Fitting an antibody to a BspA family surface protein

A surface that mixes exposed tyrosines with charges of both signs asks a binder to cover aromatic rings while giving nearby charges suitable partners. The loops of a bacterial BspA family leucine-rich repeat surface protein posed this problem for an antibody Fv. All structures and outcomes here were computed, not measured.

Target: MGGMFDGASAFNQDISNWNVSSVTDMGGMFYRASDFNQDISGWNVVNVTEMGSMFYRASSFNQDLSNWNVSSVSSCSDFSTYSGITNTPLPTFTNCSP

Starting antibody, numbered sequentially along each chain: VH: QVQLQESGPGLVKPSETLSLTCTVSGFTGSFGYFHWVRQAPGKGLEWLGVISRGGDTVYNTPFTSRLTISVDTSKNQFSLKLSSVTAADTAVYYCARGLPEIMEHWGQGTLVTVSS VL: EIVLTQSPDFQSVTPKEKVTITCRASQSIEAYLHWYQQKPDQSPKLLIKHVSTLLSGIPSRFSGSGSGTDFTLTINSLEAEDAATYYCQQILTTPFTFGQGTKLEIK

Predicted complex (target, then binder):
Amino acid sequence: MGGMFDGASAFNQDISNWNVSSVTDMGGMFYRASDFNQDISGWNVVNVTEMGSMFYRASSFNQDLSNWNVSSVSSCSDFSTYSGITNTPLPTFTNCSP
Amino acid sequence: QVQLQESGPGLVKPSETLSLTCTVSGFTGSFGYFHWVRQAPGKGLEWLGVISRGGDTVYNTPFTSRLTISVDTSKNQFSLKLSSVTAADTAVYYCARGLPEIMEHWGQGTLVTVSS
Amino acid sequence: EIVLTQSPDFQSVTPKEKVTITCRASQSIEAYLHWYQQKPDQSPKLLIKHVSTLLSGIPSRFSGSGSGTDFTLTINSLEAEDAATYYCQQILTTPFTFGQGTKLEIK
């Protein structure tokens, strides 16, 4: 029943300083990353078009991403479903329903 | 809109290999999971297995010795092969896609009959 | 493997009635459950995801509730077009098993 769904569960490295400004696809990036909770609110995501399931089952993740410019995102279903985000504002998606 | 279409022979002889292809269109992302589900006539749904675009698979336990699911990303296709079929493998076969384990988009299904 | 048991197996219903279908899991599946609708000679259609989230285009007369082992699909005022077989599915772990189905027919 292998590690198909378990590969990122222990990942929690500080990646806040990564330059993601040229990235266009973040779909599933932290899918099932159950330990991840680094502050990536400073990422420049202006060119991203795909964010579907980005934090799906990221059960420890609880960072405020409301300042992200997600105006180019056209796919965002289940963006934070089953994540640690419970009362933290989401990014303002205008071209899809998270 | 994501669309899926199953194709393949509708009649397969016992002991042979059932082979189906699912062609996916309208898909723009790289992330997702592709499933095969079957339904014997008059019966409920039976999950067969799942594959990622990267080719990682999980099969339902009774099928691990007979089932192969594969993906061809250059053609946006994934396939099912079920070896050593019997009449018990007669069913409507569906392919489905979703994010992540969610089967949101389904094909129309194709009936495969196993008969001499 | 996680077994899902639906109740009832079959129900003959009158339009405008409230209909309740239950799904019981053999162990806790928390909130990892979906509902599907399958009309005769059609493929299944995802109706409700994650217990209670209606898919786009699904009428508000449909609702879902529950957690742990006990889940409910409710049709608040049945319409003739709702005659179908309904399946629950758990997605906590593979194999992603389905309930046996509940068939609704119009009286």

Initially, heavy-chain F31, P100 and E101 surrounded target Y31, while light-chain Y32 and H50 lay against target Y82. Each candidate was made from and compared with the working design, the best so far.

The first candidate, light-chain K49L, was expected to reduce affinity greatly. This framework lysine had formed a salt bridge with target D78, and with leucine no reliable binding pose emerged. A hydrocarbon side chain probably left the aspartate without a charge partner.

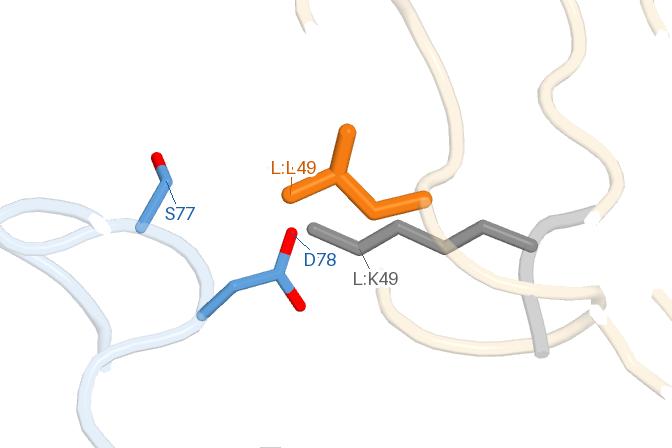
Light-chain K49L beside target S77 and D78, with the old side chain gray, the new one orange and target residues blue. Dashes in these pictures mark polar contacts in a single prediction; only those that persist from model to model count as bonds in the text.

Heavy-chain E101Y with light-chain Y32D and P95L ranked lower. E101, in CDR-H3, had made a salt bridge to target R32 and a hydrogen bond to target Y31. Y32, in CDR-L1, had rested against target R57 and Y82, while P95 had no stable contact. The antibody could not be placed confidently, and either the lost charge pair or the lost ring may have contributed.

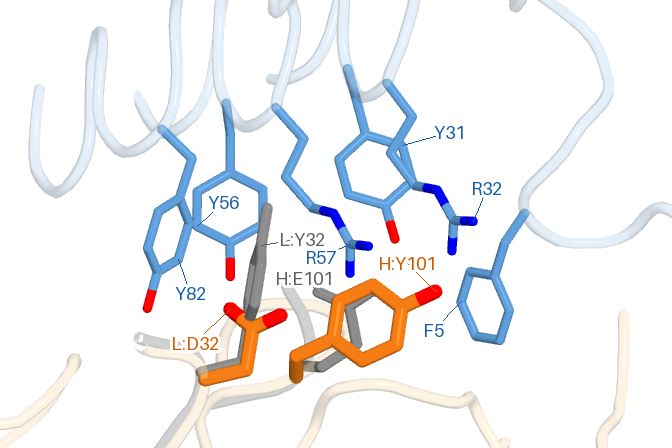
Heavy-chain E101Y and light-chain Y32D, overlaid on the earlier pose near target Y31, R32, R57 and Y82.

Heavy-chain P100W with light-chain Y32W was computed to be highly unfavorable. The CDR-H3 proline had fitted against target Y31 and Y56, and the light-chain tyrosine against target R57 and Y82. No dependable pose remained, perhaps because bulky indole rings crowded these sites.

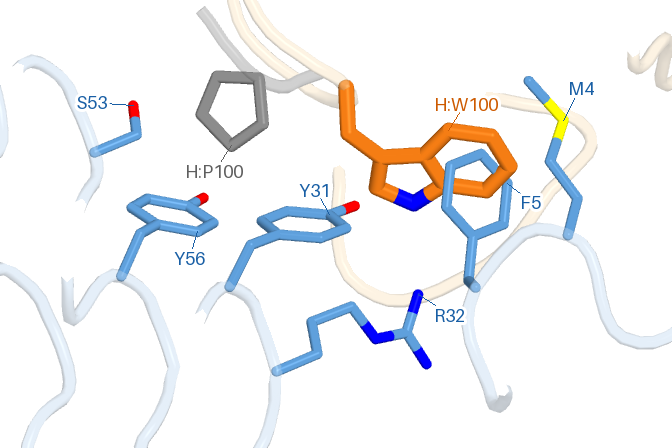
Heavy-chain P100W, overlaid on the earlier pose near target F5, Y31 and Y56.

With heavy-chain E101K alone, predicted binding was far weaker. The glutamate had paired with target R32, whereas lysine would bring like charges together and could not accept a hydrogen bond from target Y31. That mismatch plausibly explained why the pose became uncertain.

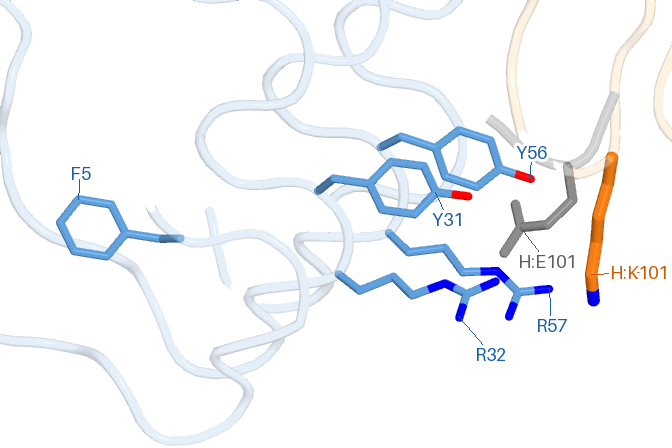
Heavy-chain E101K among target Y31, R32, Y56 and R57.

Light-chain H50V and I91M together were predicted to be harmful. H50, in CDR-L2, had touched target Y56 and T81 and hydrogen-bonded to target D78 and Y82, while I91 only grazed the target. No convincing complex formed. Valine's lack of a ring or polar atoms was a likely cause, although the mutations were not separated.

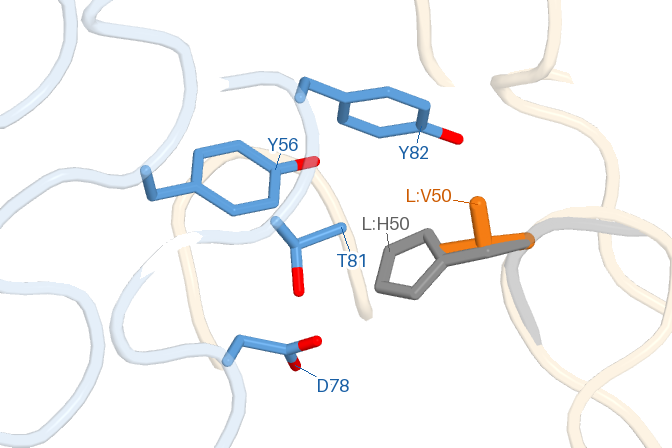
Light-chain H50V, overlaid on the earlier pose beside target Y56, D78, T81 and Y82.

Heavy-chain M103F was expected to enhance affinity and entered the working design. Neither side chain at this CDR-H3 position held a steady contact. Elsewhere, heavy-chain E101 gained a hydrogen bond to target Y56, heavy-chain I102 met target D78, and the light-chain I91 backbone hydrogen-bonded to target R57. The rigid ring may have helped position these loops from behind.

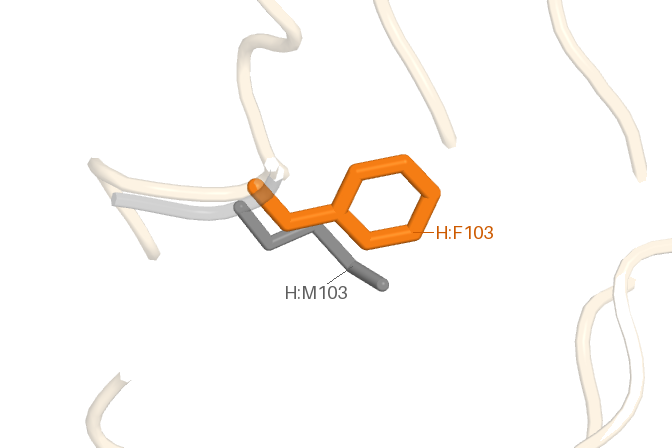
Heavy-chain M103F, with no target residue close enough to draw.

Light-chain Y32R ranked far lower. The tyrosine's packing against target R57 and Y82 gave way to an unresolved pose. Arginine presumably both removed useful aromatic surface and repelled the target's arginine.

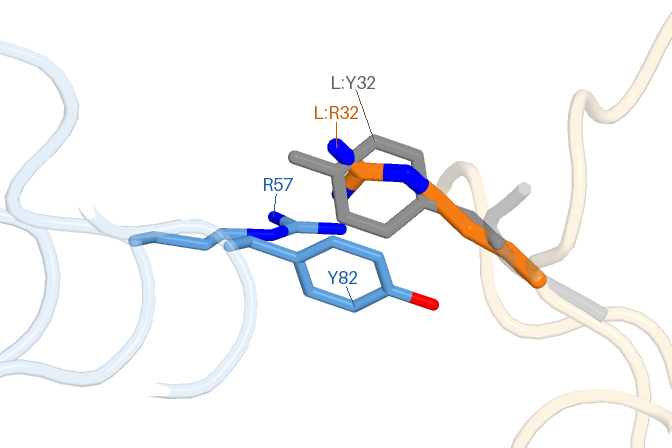
Light-chain Y32R beside target R57 and Y82.

Heavy-chain L99T with light-chain A31N and Y32F was computed to be unfavorable. Heavy-chain position 99 traded a backbone hydrogen bond to target S53 for a hydrogen bond and packing with target Y31. Light-chain N31 lost alanine's backbone bond to target Y82, although F32 preserved the ring contacts. Heavy-chain T28, F31 and Y33 each lost an interaction, and gains elsewhere apparently did not compensate.

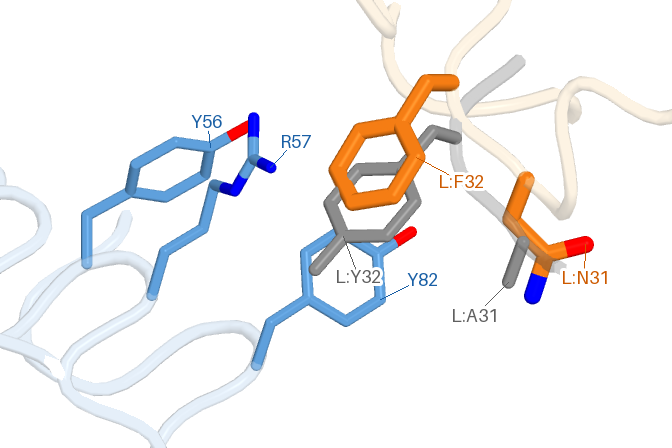
Light-chain Y32F and A31N near target Y56, R57 and Y82.

Heavy-chain I102V with light-chain E30S was predicted to be helpful, and both were carried forward. The shorter valine only brushed target D78, where isoleucine had packed, and light-chain position 30 had no lasting contact before or after. Less hydrocarbon beside a carboxylate may have suited the site, but the contacts did not explain the gain.

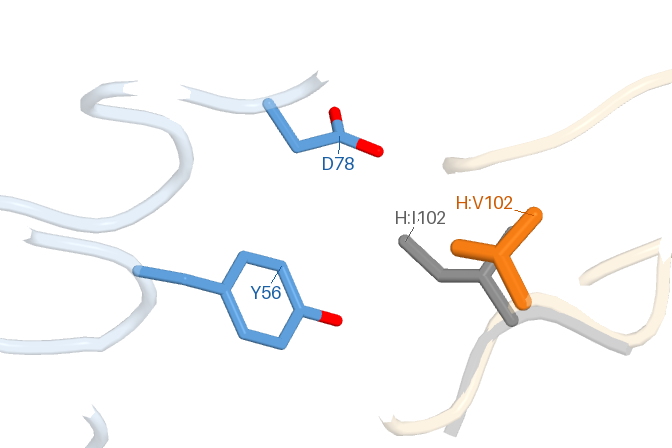
Heavy-chain I102V near target Y56 and D78.

Heavy-chain V58L and E101D with light-chain Y32M made predicted binding much weaker. E101 had by now been bridging target R32 and R57 and hydrogen-bonding to target Y31 and Y56. Heavy-chain V58 had touched target M4, and light-chain Y32 had covered target R57 and Y82. Aspartate keeps the charge but may have been too short for the network. With several mutations and no trustworthy pose, the cause stayed open.

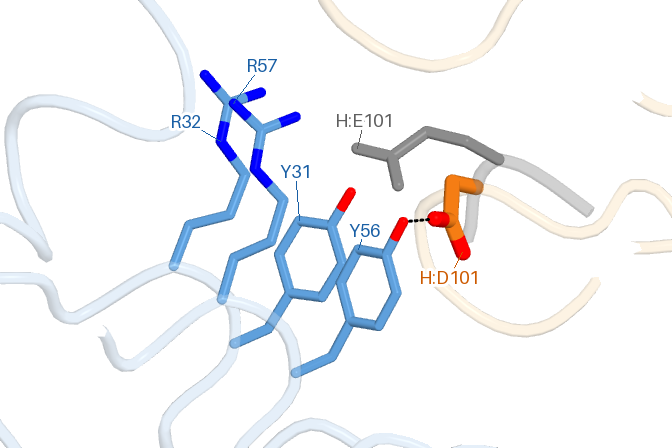
Heavy-chain E101D among target Y31, R32, Y56 and R57.

Light-chain K49Y was predicted to be very harmful. Like leucine, tyrosine removed the salt bridge to target D78 and left the pose undefined. Similar results from such different neutral residues suggested that the positive charge mattered.

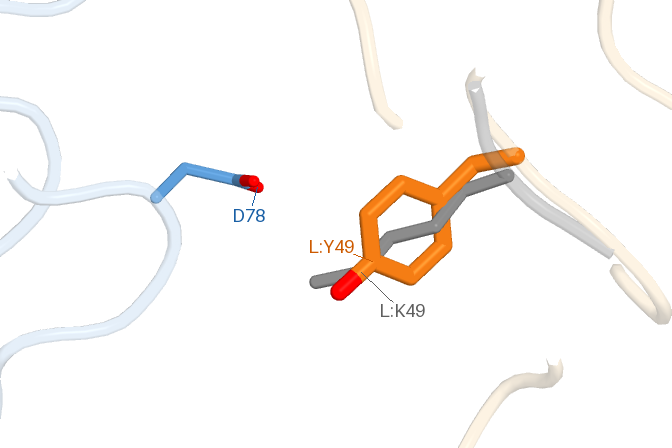
Light-chain K49Y, overlaid on the earlier pose beside target D78.

Heavy-chain P100F ranked far below the working design. Where proline had lain against target Y31 and Y56, phenylalanine met target Y31 and R32 and made a backbone hydrogen bond to the former. The antibody shifted, and heavy-chain Y33 left target M4 and F5 for a hydrogen bond to target D6. The larger ring seemed to fit only at the expense of existing packing.

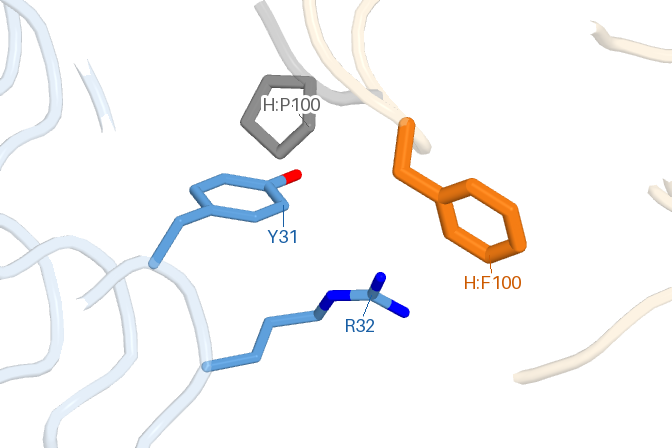
Heavy-chain P100F near target Y31 and R32, with the old binder overlaid on the new pose.

Heavy-chain F31N and P100F with light-chain T93S were expected to reduce affinity sharply. F31, in CDR-H1, had covered target G27, G28, Y31 and S53, whereas asparagine only hydrogen-bonded to the G27 backbone. F100 occupied much of that patch, but heavy-chain T28 and S30 lost their bonds to target E50 and D25. Light-chain position 93 still made no steady contact. Glycines leave backbone exposed for a flat ring to cover, so removing that ring may have loosened CDR-H1.

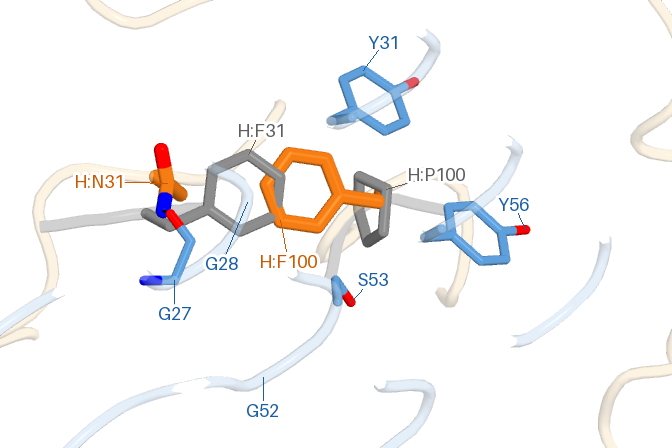
Heavy-chain P100F and F31N near target G27, G28, Y31, S53 and Y56.

Heavy-chain T28I and L99T with light-chain A31N were computed to be favorable and joined the working design. I28 gave up threonine's hydrogen bond to target E50, and T99, like leucine, only skimmed target S53. N31 kept the backbone bond to target Y82 and added packing against it. Heavy-chain V58 and P100 gained contact with target F5, while heavy-chain Y33 lost it and P100 left target Y56. The new packing may have outweighed the losses. L99T and A31N had earlier ranked lower alongside light-chain Y32F, which cast suspicion on that mutation, but other positions differed too.

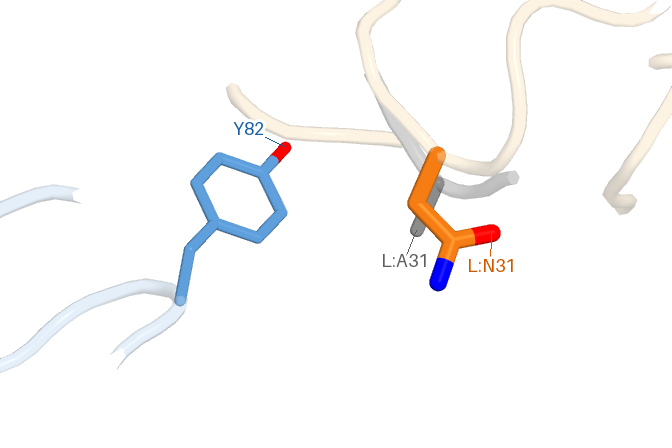
Light-chain A31N beside target Y82.

With heavy-chain D56W and light-chain H50S, predicted binding was far weaker. D56, in CDR-H2, had lightly touched target M4, and tryptophan found no stable contact. Serine hydrogen-bonded to target Y82 but lost histidine's packing against target Y56, T81 and Y82. Despite some new contacts elsewhere, the heavy chain also lost packing around target M4 and F5. As with valine, a smaller residue at light-chain position 50 may have covered too little, though tryptophan could share the blame.

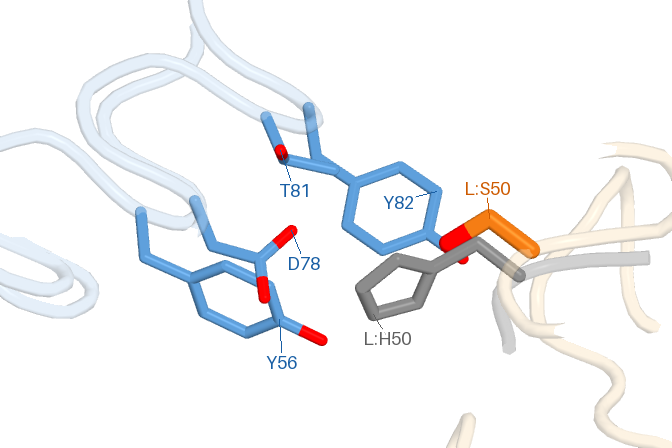
Light-chain H50S among target Y56, D78, T81 and Y82.

The best design overall carried heavy-chain T28I, L99T, I102V and M103F with light-chain E30S and A31N. It ranked far higher than the start, and its interface was predicted with moderate confidence.

Final antibody: VH: QVQLQESGPGLVKPSETLSLTCTVSGFIGSFGYFHWVRQAPGKGLEWLGVISRGGDTVYNTPFTSRLTISVDTSKNQFSLKLSSVTAADTAVYYCARGTPEVFEHWGQGTLVTVSS VL: EIVLTQSPDFQSVTPKEKVTITCRASQSISNYLHWYQQKPDQSPKLLIKHVSTLLSGIPSRFSGSGSGTDFTLTINSLEAEDAATYYCQQILTTPFTFGQGTKLEIK

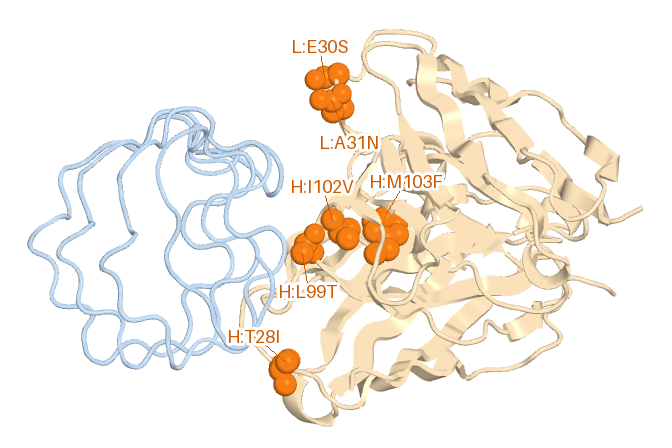
The final complex, with the target pale blue, the binder pale orange and side chains that differ from the start as orange spheres.

Against this target, the predictions favored matched charges: glutamate at heavy-chain 101 for target R32, R57 and the neighboring tyrosines, and lysine at light-chain 49 for target D78. They favored rings at heavy-chain F31, over the target's glycines, and at light-chain Y32 and H50, around target Y82, although the evidence for F31 and H50 came from combined mutations. Compact heavy-chain V50, V58 and P100 covered the hydrophobic patch at target M4 and F5, while phenylalanine at heavy-chain 103 appeared to help indirectly. The changes to avoid were neutralizing or reversing the paired charges, replacing the contacting rings with small or charged side chains, and putting a bulky aromatic in place of heavy-chain P100.